# Editing an antibody against PilT, round by round

Our target is the twitching motility protein PilT from Endozoicomonas montiporae.

Target sequence: MNIDKILQLLADKKGSECFFTVGIPPNLKIGKSIHNVGSTVLTSEQANQSIRAFMGEERFEQFAKNKECNYGYNLKDVGRFRISAFFQKSEPGMVIL

Starting antibody Fv, with heavy (H:) and light (L:) chains each numbered sequentially and target residues left unprefixed: VH: EVQLVQSGAEVKKPGASVKVSCKASGYDLTSNSIYWVRQAPGQGLEWIGEIFADVDYTNFNEKFKSRATLTVDTSTSTAYLELSSLRSEDTAVYYCARTTDDDYWGQGTLVTVSS VL: DIQMTQSPSSLSASVGDRVTITCKASQNISRRVAWFQQKPGKAPKGLIRSANILESGVPSRFSGSGSGTDFTLTISSLQPEDFATYYCQQDYGFTYTFGQGTKVEIK

Co-folded model of the target and the binder:
């Protein structure tokens, strides 16, 4: 799962939030509505792989140790985002604004 | 320079299908959404749907959802609209477009549905 | 669906006139409105995005305003090339809706 491309879609739709949680497809909030991105339900493995690839190894290791992580992210030519990563029931997840 | 170049005019019988192409150059079609709009003769603009192929995202105007299919061929940088079960009221100019940061439109494709 | 209602449906004006076209949304859509110009036989051309941001290459005589439900497109001094049909469009939700259009004609 390429999170940068999902953020490109979020920006294109002028959405407010992007959600990554195990057990549902990634989804976007646009206005008051929630819309799934594709039909593929995120597994624990997919969420871990995608979040690790997105954060990079150093940040992910700190995230895994601390069980939470908040930082600013600038996607070139797309925009700036606020990343809130967490563990819920031992599974990683992210909310991106 | 970004260009969206569409396939040529089509004449179809009622009940047939049409597939309109939209070839992008100077633009990464796979990493951005593109949408489709039509305009019946003498009428206003009507949004059909949109596709963002890299994340398997499509969305449609409910009016077209059962009859319209949107695809992207990444190897040729070409987007496609397929509209099935054509009726005479589907006679229109069909446009592909990208309007987020800069405004890009295809030249339009006239589809005529007549018996 | 979010409905967009334009007024007027047509107007006649002279070169140099100030022209105002309005668009009303059926619900609050913040600033999520775009405006397009279309000349006969041509594809539409984007003029304004996000209610008041001019598209690249659009003359400064065009301006947009509004937030919530009421939006306007203004041409401060109409030029010969501005005789066209104008459409508003919402991009608030998952769908896009155009207004019915406003034809600006030579008086």
């Amino acid at each position: 799962m390429n999170i940068d491309k999902i953020l490109q879609l979020l920006a294109d739709k002028k959405g407010s939030e992007c959600f990554f949680t195990v057990g549902i497809p990634p989804n976007l909030k646009i206005g008051k509505s929630i819309h799934n991105v594709g039909s593929t339900v995120l597994t624990s493995e997919q969420a871990n792989q995608s979040i690790r690839a997105f954060m990079g190894e150093e940040r992910f290791e700190q995230f895994a140790k601390n069980k939470e992580c908040n930082y600013g992210y600038n996607l070139k030519d797309v925009g700036r985002f606020r990343i809130s990563a967490f563990f819920q029931k031992s599974e990683p997840g992210m909310v991106i604004l | 320079e970004v260009q969206l170049v569409q396939s040529g005019a089509e004449v179809k019988k009622p009940g047939a299908s049409v597939k309109v192409s939209c070839k992008a150059s100077g633009y990464d079609l796979t990493s951005n959404s593109i949408y489709w709009v039509r305009q019946a003769p003498g009428q206003g603009l009507e949004w059909i749907g949109e596709i963002f192929a890299d994340v398997d995202y499509t969305n449609f105007n409910e009016k077209f959802k059962s009859r319209a299919t949107l695809t992207v061929d990444t190897s040729t940088s070409t987007a496609y609209l397929e509209l099935s079960s054509l009726r005479s009221e589907d006679t229109a100019v069909y446009y592909c477009a990208r309007t987020t940061d800069d405004d890009y439109w295809g030249q339009g494709t006239l589809v005529t549905v007549s018996s | 669906d979010i409905q967009m209602t334009q007024s007027p449906s047509s107007l006649s004006a002279s070169v140099g006139d100030r022209v105002t076209i309005t668009c009303k949304a059926s619900q609050n859509i913040s600033r999520r409105v775009a405006w397009f110009q279309q000349k006969p036989g041509k594809a539409p051309k984007g003029l304004i995005r996000s209610a008041n941001i001019l598209e690249s290459g659009v003359p400064s005589r065009f301006s947009g305003s509004g937030s919530g439900t009421d939006f306007t497109l203004t041409i401060s001094s109409l030029q010969p090339e501005d005789f066209a049909t104008y459409y508003c469009q919402q991009d608030y939700g998952f769908t896009y809706t155009f207004g019915q259009g406003t034809k600006v004609e030579i008086k």

Every structure here is modelled, and every effect on binding comes from a computed score rather than an experiment.

## Round 1

We begin with H:F52M in CDR-H2, where H:Phe52 rests against Gln8, Leu9 and Asp12 on a target helix. Computed binding goes down sharply, and no reliable pose emerges. A flexible methionine probably cannot replace the broad, rigid face of the ring.

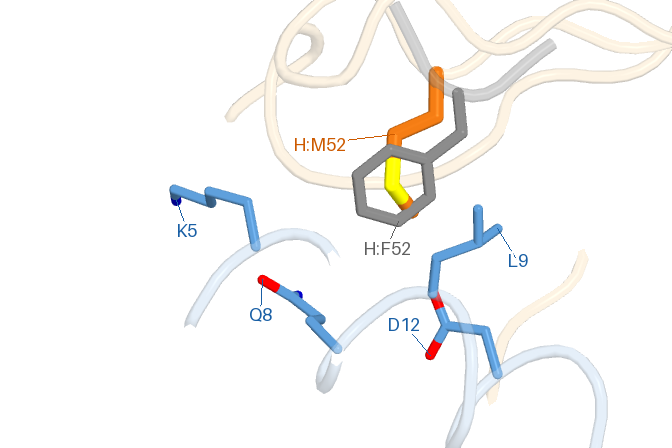
H:F52M near Lys5, Gln8, Leu9 and Asp12, with the old side chain gray, the new one orange and target residues blue. The close-ups each come from a single predicted structure, whose polar contacts are dashed; the description keeps to bonds found in a majority of the models.

## Round 2

Next is H:N32Y in CDR-H1, where the asparagine only grazes Asp12. Predicted binding is improved, so this becomes the parent, our running best. The tyrosine also just grazes Asp12, but nearby H:Thr30 gains a hydrogen bond to Lys5. The benefit may be indirect, through the shape of the loop.

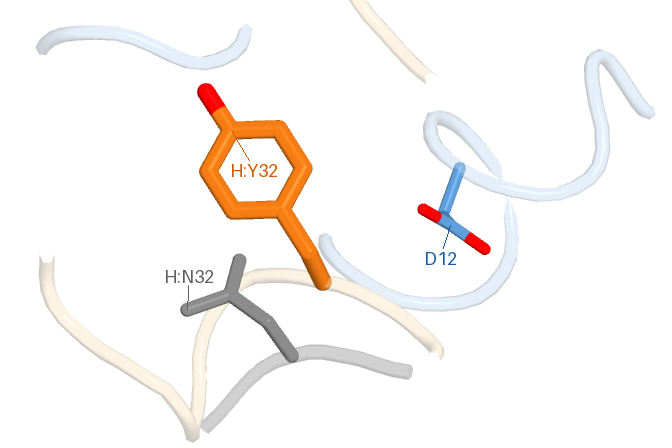
H:N32Y beside Asp12.

## Round 3

Now we combine H:F52Y, H:D54S and L:Y92H. H:Phe52 covers the helix, H:Asp54 lies against Lys5, and L:Tyr92 in CDR-L3 touches Gly31.

The variant ranks worse. H:Ser54 still meets Lys5, but H:Tyr52 keeps only Leu9, and L:His92 merely brushes Gly31 and Lys32. Hydrogen bonds from H:Thr30 to Lys5 disappear, as does a backbone bond between H:Ser33 and Asp12. The hold on the helix seems looser, though we cannot blame one edit.

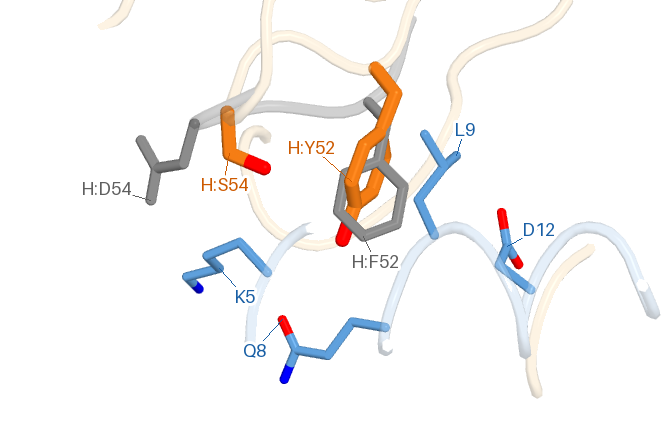
H:F52Y and H:D54S with Lys5, Gln8, Leu9 and Asp12.

## Round 4

Here we try H:D56V and L:Y92V. H:Asp56 sits against Gly38 in a target loop, hydrogen-bonding backbone to backbone, while L:Tyr92 touches Gly31.

Predicted binding is reduced, with no dependable pose. Valine branches close to the backbone and might disturb the pairing with Gly38, but losing the light-chain ring could matter as much.

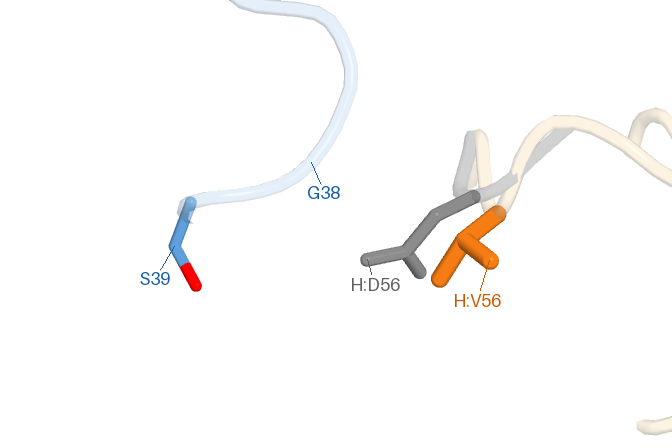
H:D56V near Gly38 and Ser39.

## Round 5

H:F52Y returns, this time with L:Y92M. Again the original rings contact Gln8, Leu9 and Asp12, and Gly31, respectively.

The pair is inferior by the score. L:Met92 skims Lys13 and Ile30, H:Tyr52 retains only Leu9, and the same hydrogen bonds vanish as in round 3. That repetition suggests the extra hydroxyl fits poorly against the helix, although position 92 changes both times.

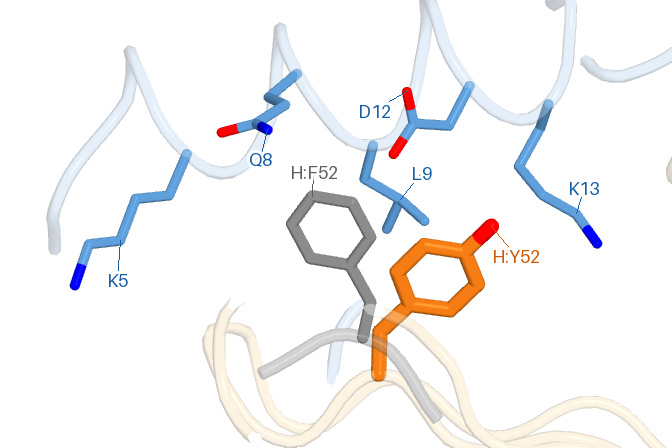
H:F52Y with Lys5, Gln8, Leu9, Asp12 and Lys13.

## Round 6

Consider H:T30E, H:S31D and L:G93S. H:Thr30 hydrogen-bonds to Lys5, H:Ser31 lightly touches Lys5 and Gln8, and L:Gly93 brushes Ile30.

This ranks far worse, and the model cannot place the antibody with confidence. Acids near a lysine look attractive, but the threonine's bonding may be hard to reproduce, or CDR-L3 may need glycine's flexibility.

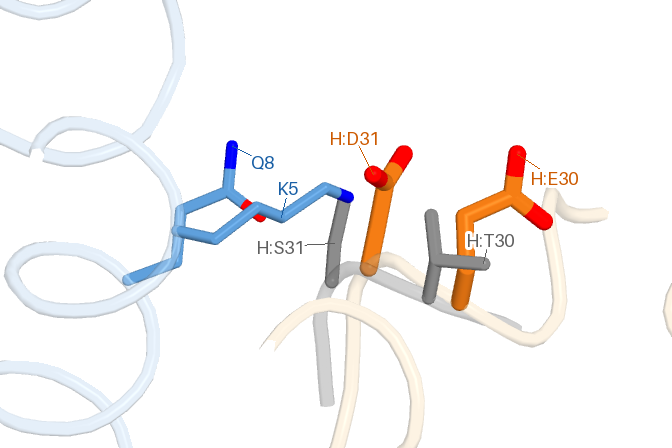
H:S31D and H:T30E near Lys5 and Gln8, with the variant laid onto the parent's pose.

## Round 7

The edits are H:S31F, H:Y57H and L:Y96N. H:Ser31 skims Lys5 and Gln8, H:Tyr57 leans on Leu9, and L:Tyr96 hydrogen-bonds to Lys13.

Computed binding goes down steeply, leaving no trustworthy pose. Added bulk beside the helix or poorer cover for Leu9 could contribute, but the three edits cannot be separated.

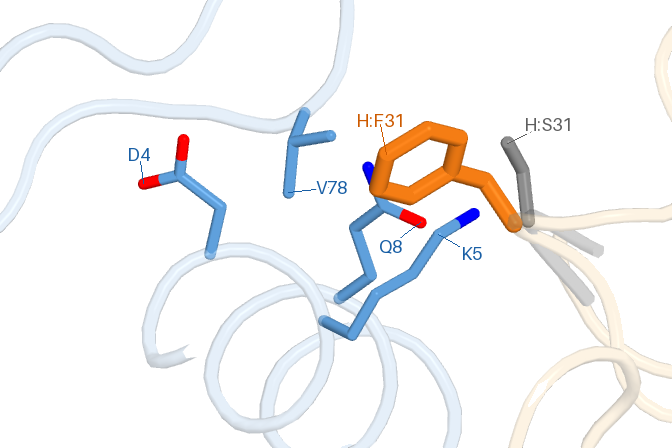
H:S31F near Asp4, Lys5, Gln8 and Val78, overlaid on the parent's pose.

## Round 8

We turn to H:T100K and L:R32F. H:Thr100 in CDR-H3 touches and hydrogen-bonds to Asp12. L:Arg32 in CDR-L1 bonds to the backbone of Lys13 and Lys14.

Predicted binding is reduced. H:Lys100 does form a salt bridge with Asp12, and L:Phe32 lies against Lys14. But the arginine's bonds are gone, along with those from H:Thr30 to Lys5 and the backbone bond between H:Ser33 and Asp12. The new charge pair apparently cannot offset those losses.

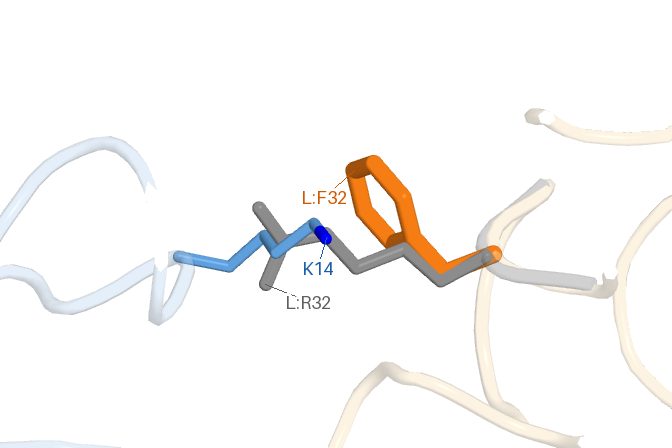
L:R32F beside Lys14, with the parent laid onto the variant's pose.

## Round 9

Now take H:S33L with L:F94Y. H:Ser33 hydrogen-bonds to Asp12, and L:Phe94 covers the target's Ile30, Ser33, Ile34 and His35.

The variant is superior by the score and becomes the parent. H:Leu33 nestles against Leu9, Asp12 and Lys13. L:Tyr94 keeps Ile30 and His35 and adds a backbone hydrogen bond with Lys13. Meanwhile H:Ser31 takes over from H:Thr30 in bonding to Lys5, H:Phe52 leaves Asp12, and L:Arg32 sits near the like-charged Lys14. Nonpolar cover on the helix and the new bond could both help.

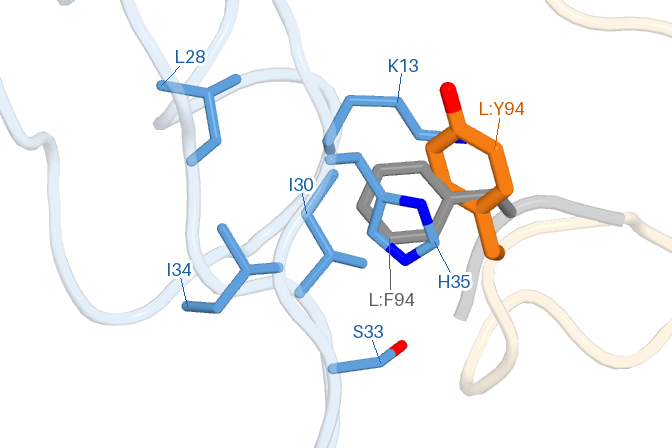
L:F94Y among the target's Lys13, Leu28, Ile30, Ser33, Ile34 and His35.

## Round 10

Both H:E50D and H:Y57I lie in CDR-H2. H:Glu50 rests against Lys13 and forms a salt bridge with it, while H:Tyr57 covers Leu9.

Predicted binding is greatly reduced, and the pose is uncertain. Aspartate keeps the charge but is one carbon shorter, so it may fall short of Lys13. Isoleucine may also be a poor substitute for the ring.

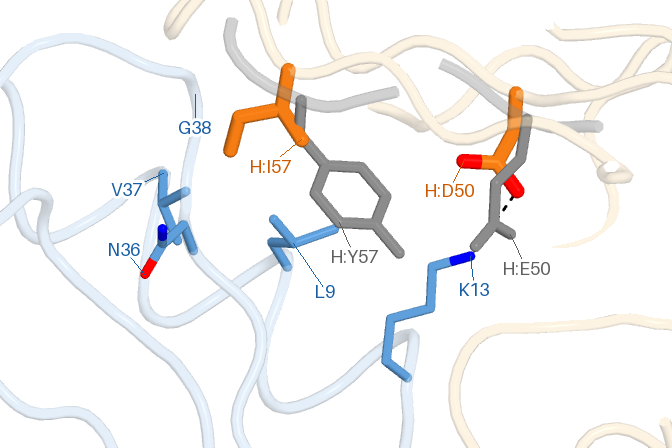
H:Y57I and H:E50D with Leu9, Lys13, Asn36, Val37 and Gly38.

## Round 11

Next come H:D54E and L:Y94M. H:Asp54 has a salt bridge to Lys5, and L:Tyr94 contacts Ile30 and His35 while bonding with Lys13.

Predicted binding is essentially unchanged, so we keep the parent. H:Glu54 touches Lys5 without the bridge, and L:Met94 retains Ile30 and His35 without the hydrogen bond. H:Ser31 trades its Lys5 bond for a backbone bond with Gln8. Neither the bridge nor the Lys13 bond looks indispensable.

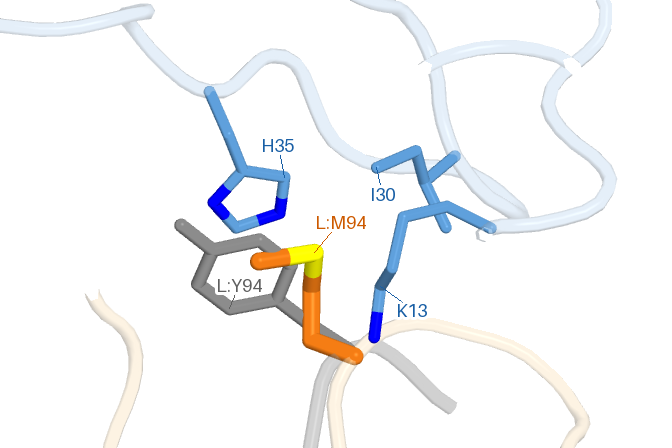
L:Y94M with Lys13, Ile30 and His35.

## Round 12

We now see H:S31D alone, replacing a serine that hydrogen-bonds to Lys5. It ranks about the same, and the parent stays. The aspartate makes a salt bridge with Lys5, seemingly an even exchange. This hints that the other edits drove the drop in round 6, though the parent has since changed.

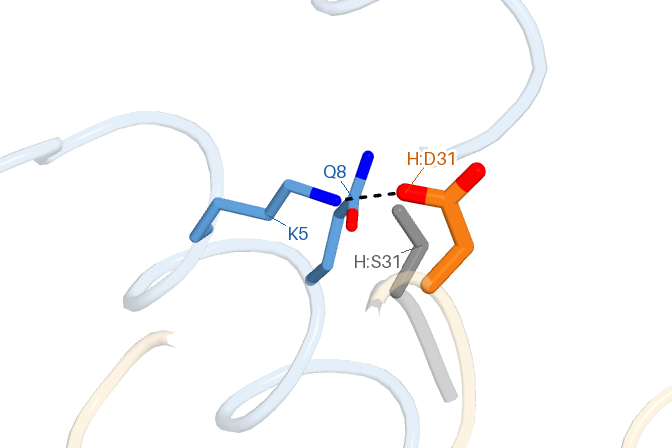
H:S31D near Lys5 and Gln8.

## Round 13

Here are L:R32Y and L:Y96V. L:Arg32 bonds to the Lys13 backbone but presses its positive charge close to Lys14. L:Tyr96 hydrogen-bonds to Lys13.

Computed binding goes up, and we carry both edits forward. L:Tyr32 lies along Lys14, while L:Val96 has no lasting target contact. H:Ser31 gains a backbone bond with Gln8, and H:Leu33 loses its three helix contacts.

Relief of charge repulsion is a plausible reason. Phenylalanine also removes the charge in round 8, but with a different partner edit and a parent lacking that close approach. We cannot credit either edit alone.

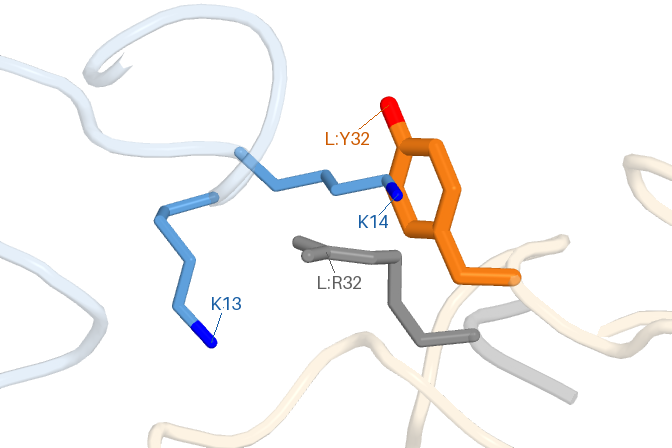
L:R32Y beside Lys13 and Lys14.

## Round 14

L:Y92D replaces a tyrosine that now only brushes Lys13 and Ile30. The result is far inferior by the score. The aspartate just grazes Lys14, forming no salt bridge. Such light contacts do not explain so large a drop; perhaps the ring supports the shape of CDR-L3.

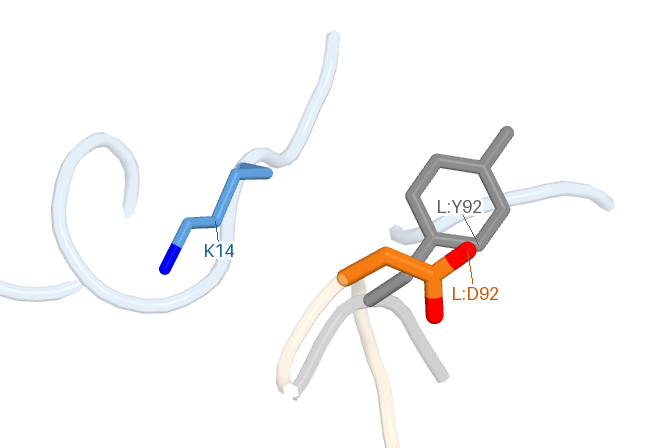
L:Y92D near Lys14.

## Round 15

We pair H:Y57I with L:Y92F. The heavy-chain tyrosine covers Leu9, and the light-chain one skims Lys13 and Ile30.

Computed binding goes down a long way, with no convincing pose. All three variants that replace H:Tyr57 behave this way, suggesting that its ring matters, though each carries other edits.

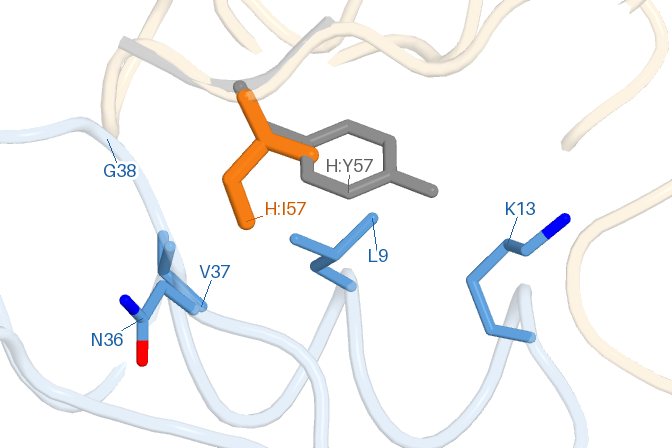
H:Y57I with Leu9, Lys13, Asn36, Val37 and Gly38, superimposed on the parent's pose.

## Round 16

Now we have H:A53H, H:D54A and L:T95L. Neither H:Ala53 nor L:Thr95 contacts the target consistently, and H:Asp54 by now only grazes Lys5.

The trio ranks better and becomes the parent. H:His53 and L:Leu95 make no stable target contact either, and H:Ala54 still just grazes Lys5. The one addition is H:Ser31 settling against Lys5. The contacts explain little here, so the effect may come through loop shape.

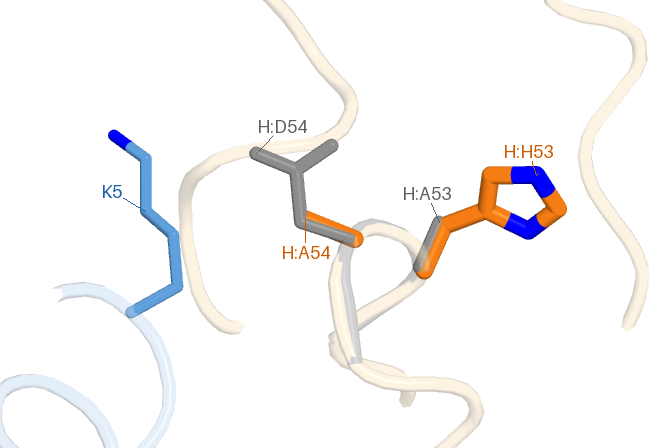
H:D54A and H:A53H near Lys5.

## Round 17

L:V96W puts a large ring in place of a valine that lightly touches Lys13. Predicted binding is reduced. The tryptophan finds no persistent target contact. H:Leu33 regains Leu9 and Asp12, and H:Thr100 touches Asp12, but H:Glu50 no longer packs against Lys13. The bulk may disturb the arrangement around that lysine.

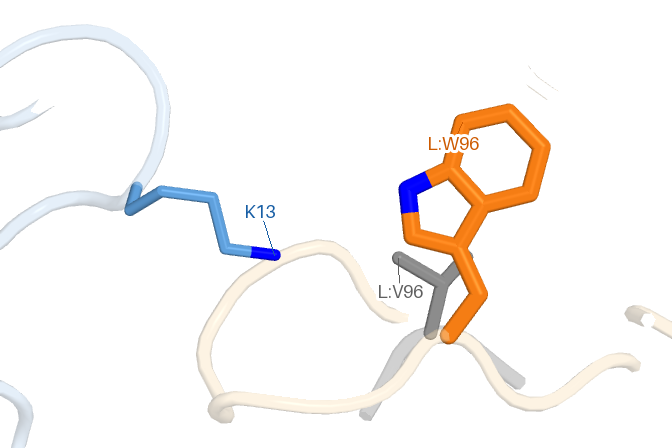
L:V96W near Lys13.

## Round 18

We try H:S31M, L:Y94V and L:V96I. H:Ser31 touches and hydrogen-bonds to Lys5 and has a backbone bond with Gln8. L:Tyr94 contacts Ile30 and His35 and bonds with Lys13, which L:Val96 brushes.

The variant ranks far worse. L:Val94 and L:Ile96 keep their predecessors' contacts, and H:Thr100 gains Asp12. H:Met31 loses only the hydrogen bond to Lys5. That bond also goes in round 11 with no net cost, so the contacts leave this drop largely unexplained. Valine may simply cover less of the Ile30 and His35 patch than tyrosine or methionine.

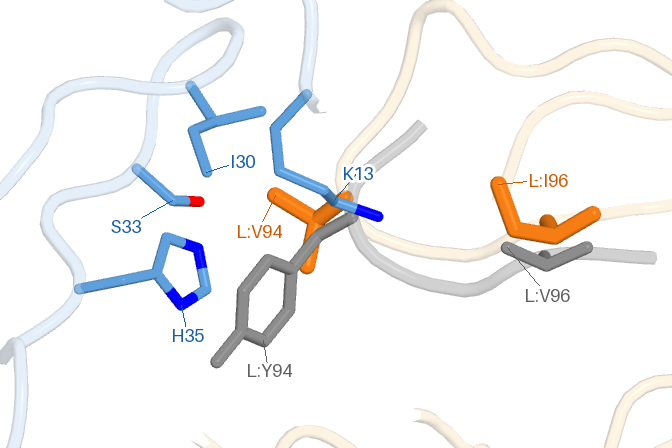
L:Y94V and L:V96I with the target's Lys13, Ile30, Ser33 and His35.

## The best design and what the target favors

The best design comes from round 16. It carries H:N32Y, H:S33L, H:A53H, H:D54A, L:R32Y, L:F94Y, L:T95L and L:Y96V, ranks far better than the start, and has a confidently predicted interface.

Final sequence: VH: EVQLVQSGAEVKKPGASVKVSCKASGYDLTSYLIYWVRQAPGQGLEWIGEIFHAVDYTNFNEKFKSRATLTVDTSTSTAYLELSSLRSEDTAVYYCARTTDDDYWGQGTLVTVSS VL: DIQMTQSPSSLSASVGDRVTITCKASQNISRYVAWFQQKPGKAPKGLIRSANILESGVPSRFSGSGSGTDFTLTISSLQPEDFATYYCQQDYGYLVTFGQGTKVEIK

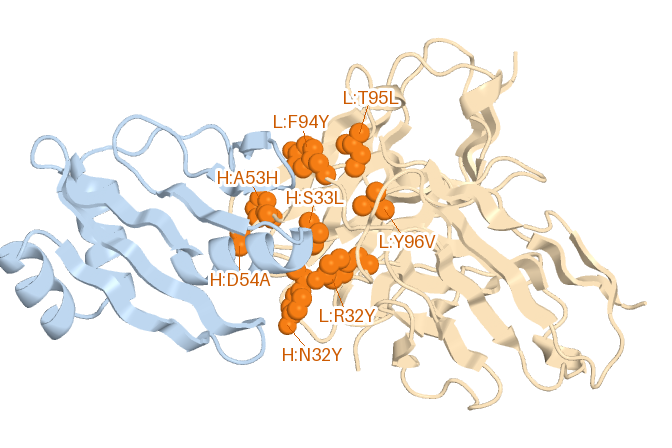
The final complex, with the target pale blue, the antibody pale orange and side chains that differ from the start as orange spheres.

So what do the predictions favor? On the helix, they favor nonpolar cover: H:Phe52 over Lys5, Gln8 and Leu9, H:Tyr57 on Leu9, and H:Val55 against Lys5, Ile6 and the loop residue Val37. H:Asp56 pairs its backbone with Gly38. A small polar residue at H:31 suits Lys5, while H:54 needs no charge.

Around the other lysines, the favored design combines acids and rings. H:Glu50 forms a salt bridge with Lys13 and L:Asp91 with Lys14, while L:Tyr32 and L:Tyr92 lie against Lys14. At L:94, tyrosine or possibly methionine covers Ile30 and His35.

The clearest things to avoid, each tested alone, are methionine at H:52, aspartate at L:92 and tryptophan at L:96. Combined edits also caution against replacing H:Tyr57, shortening H:Glu50 or keeping a positive charge beside Lys14. Above all, the predictions favor preserving the aromatic contacts over adding salt bridges, since neither bridge introduced by an edit comes with a better rank.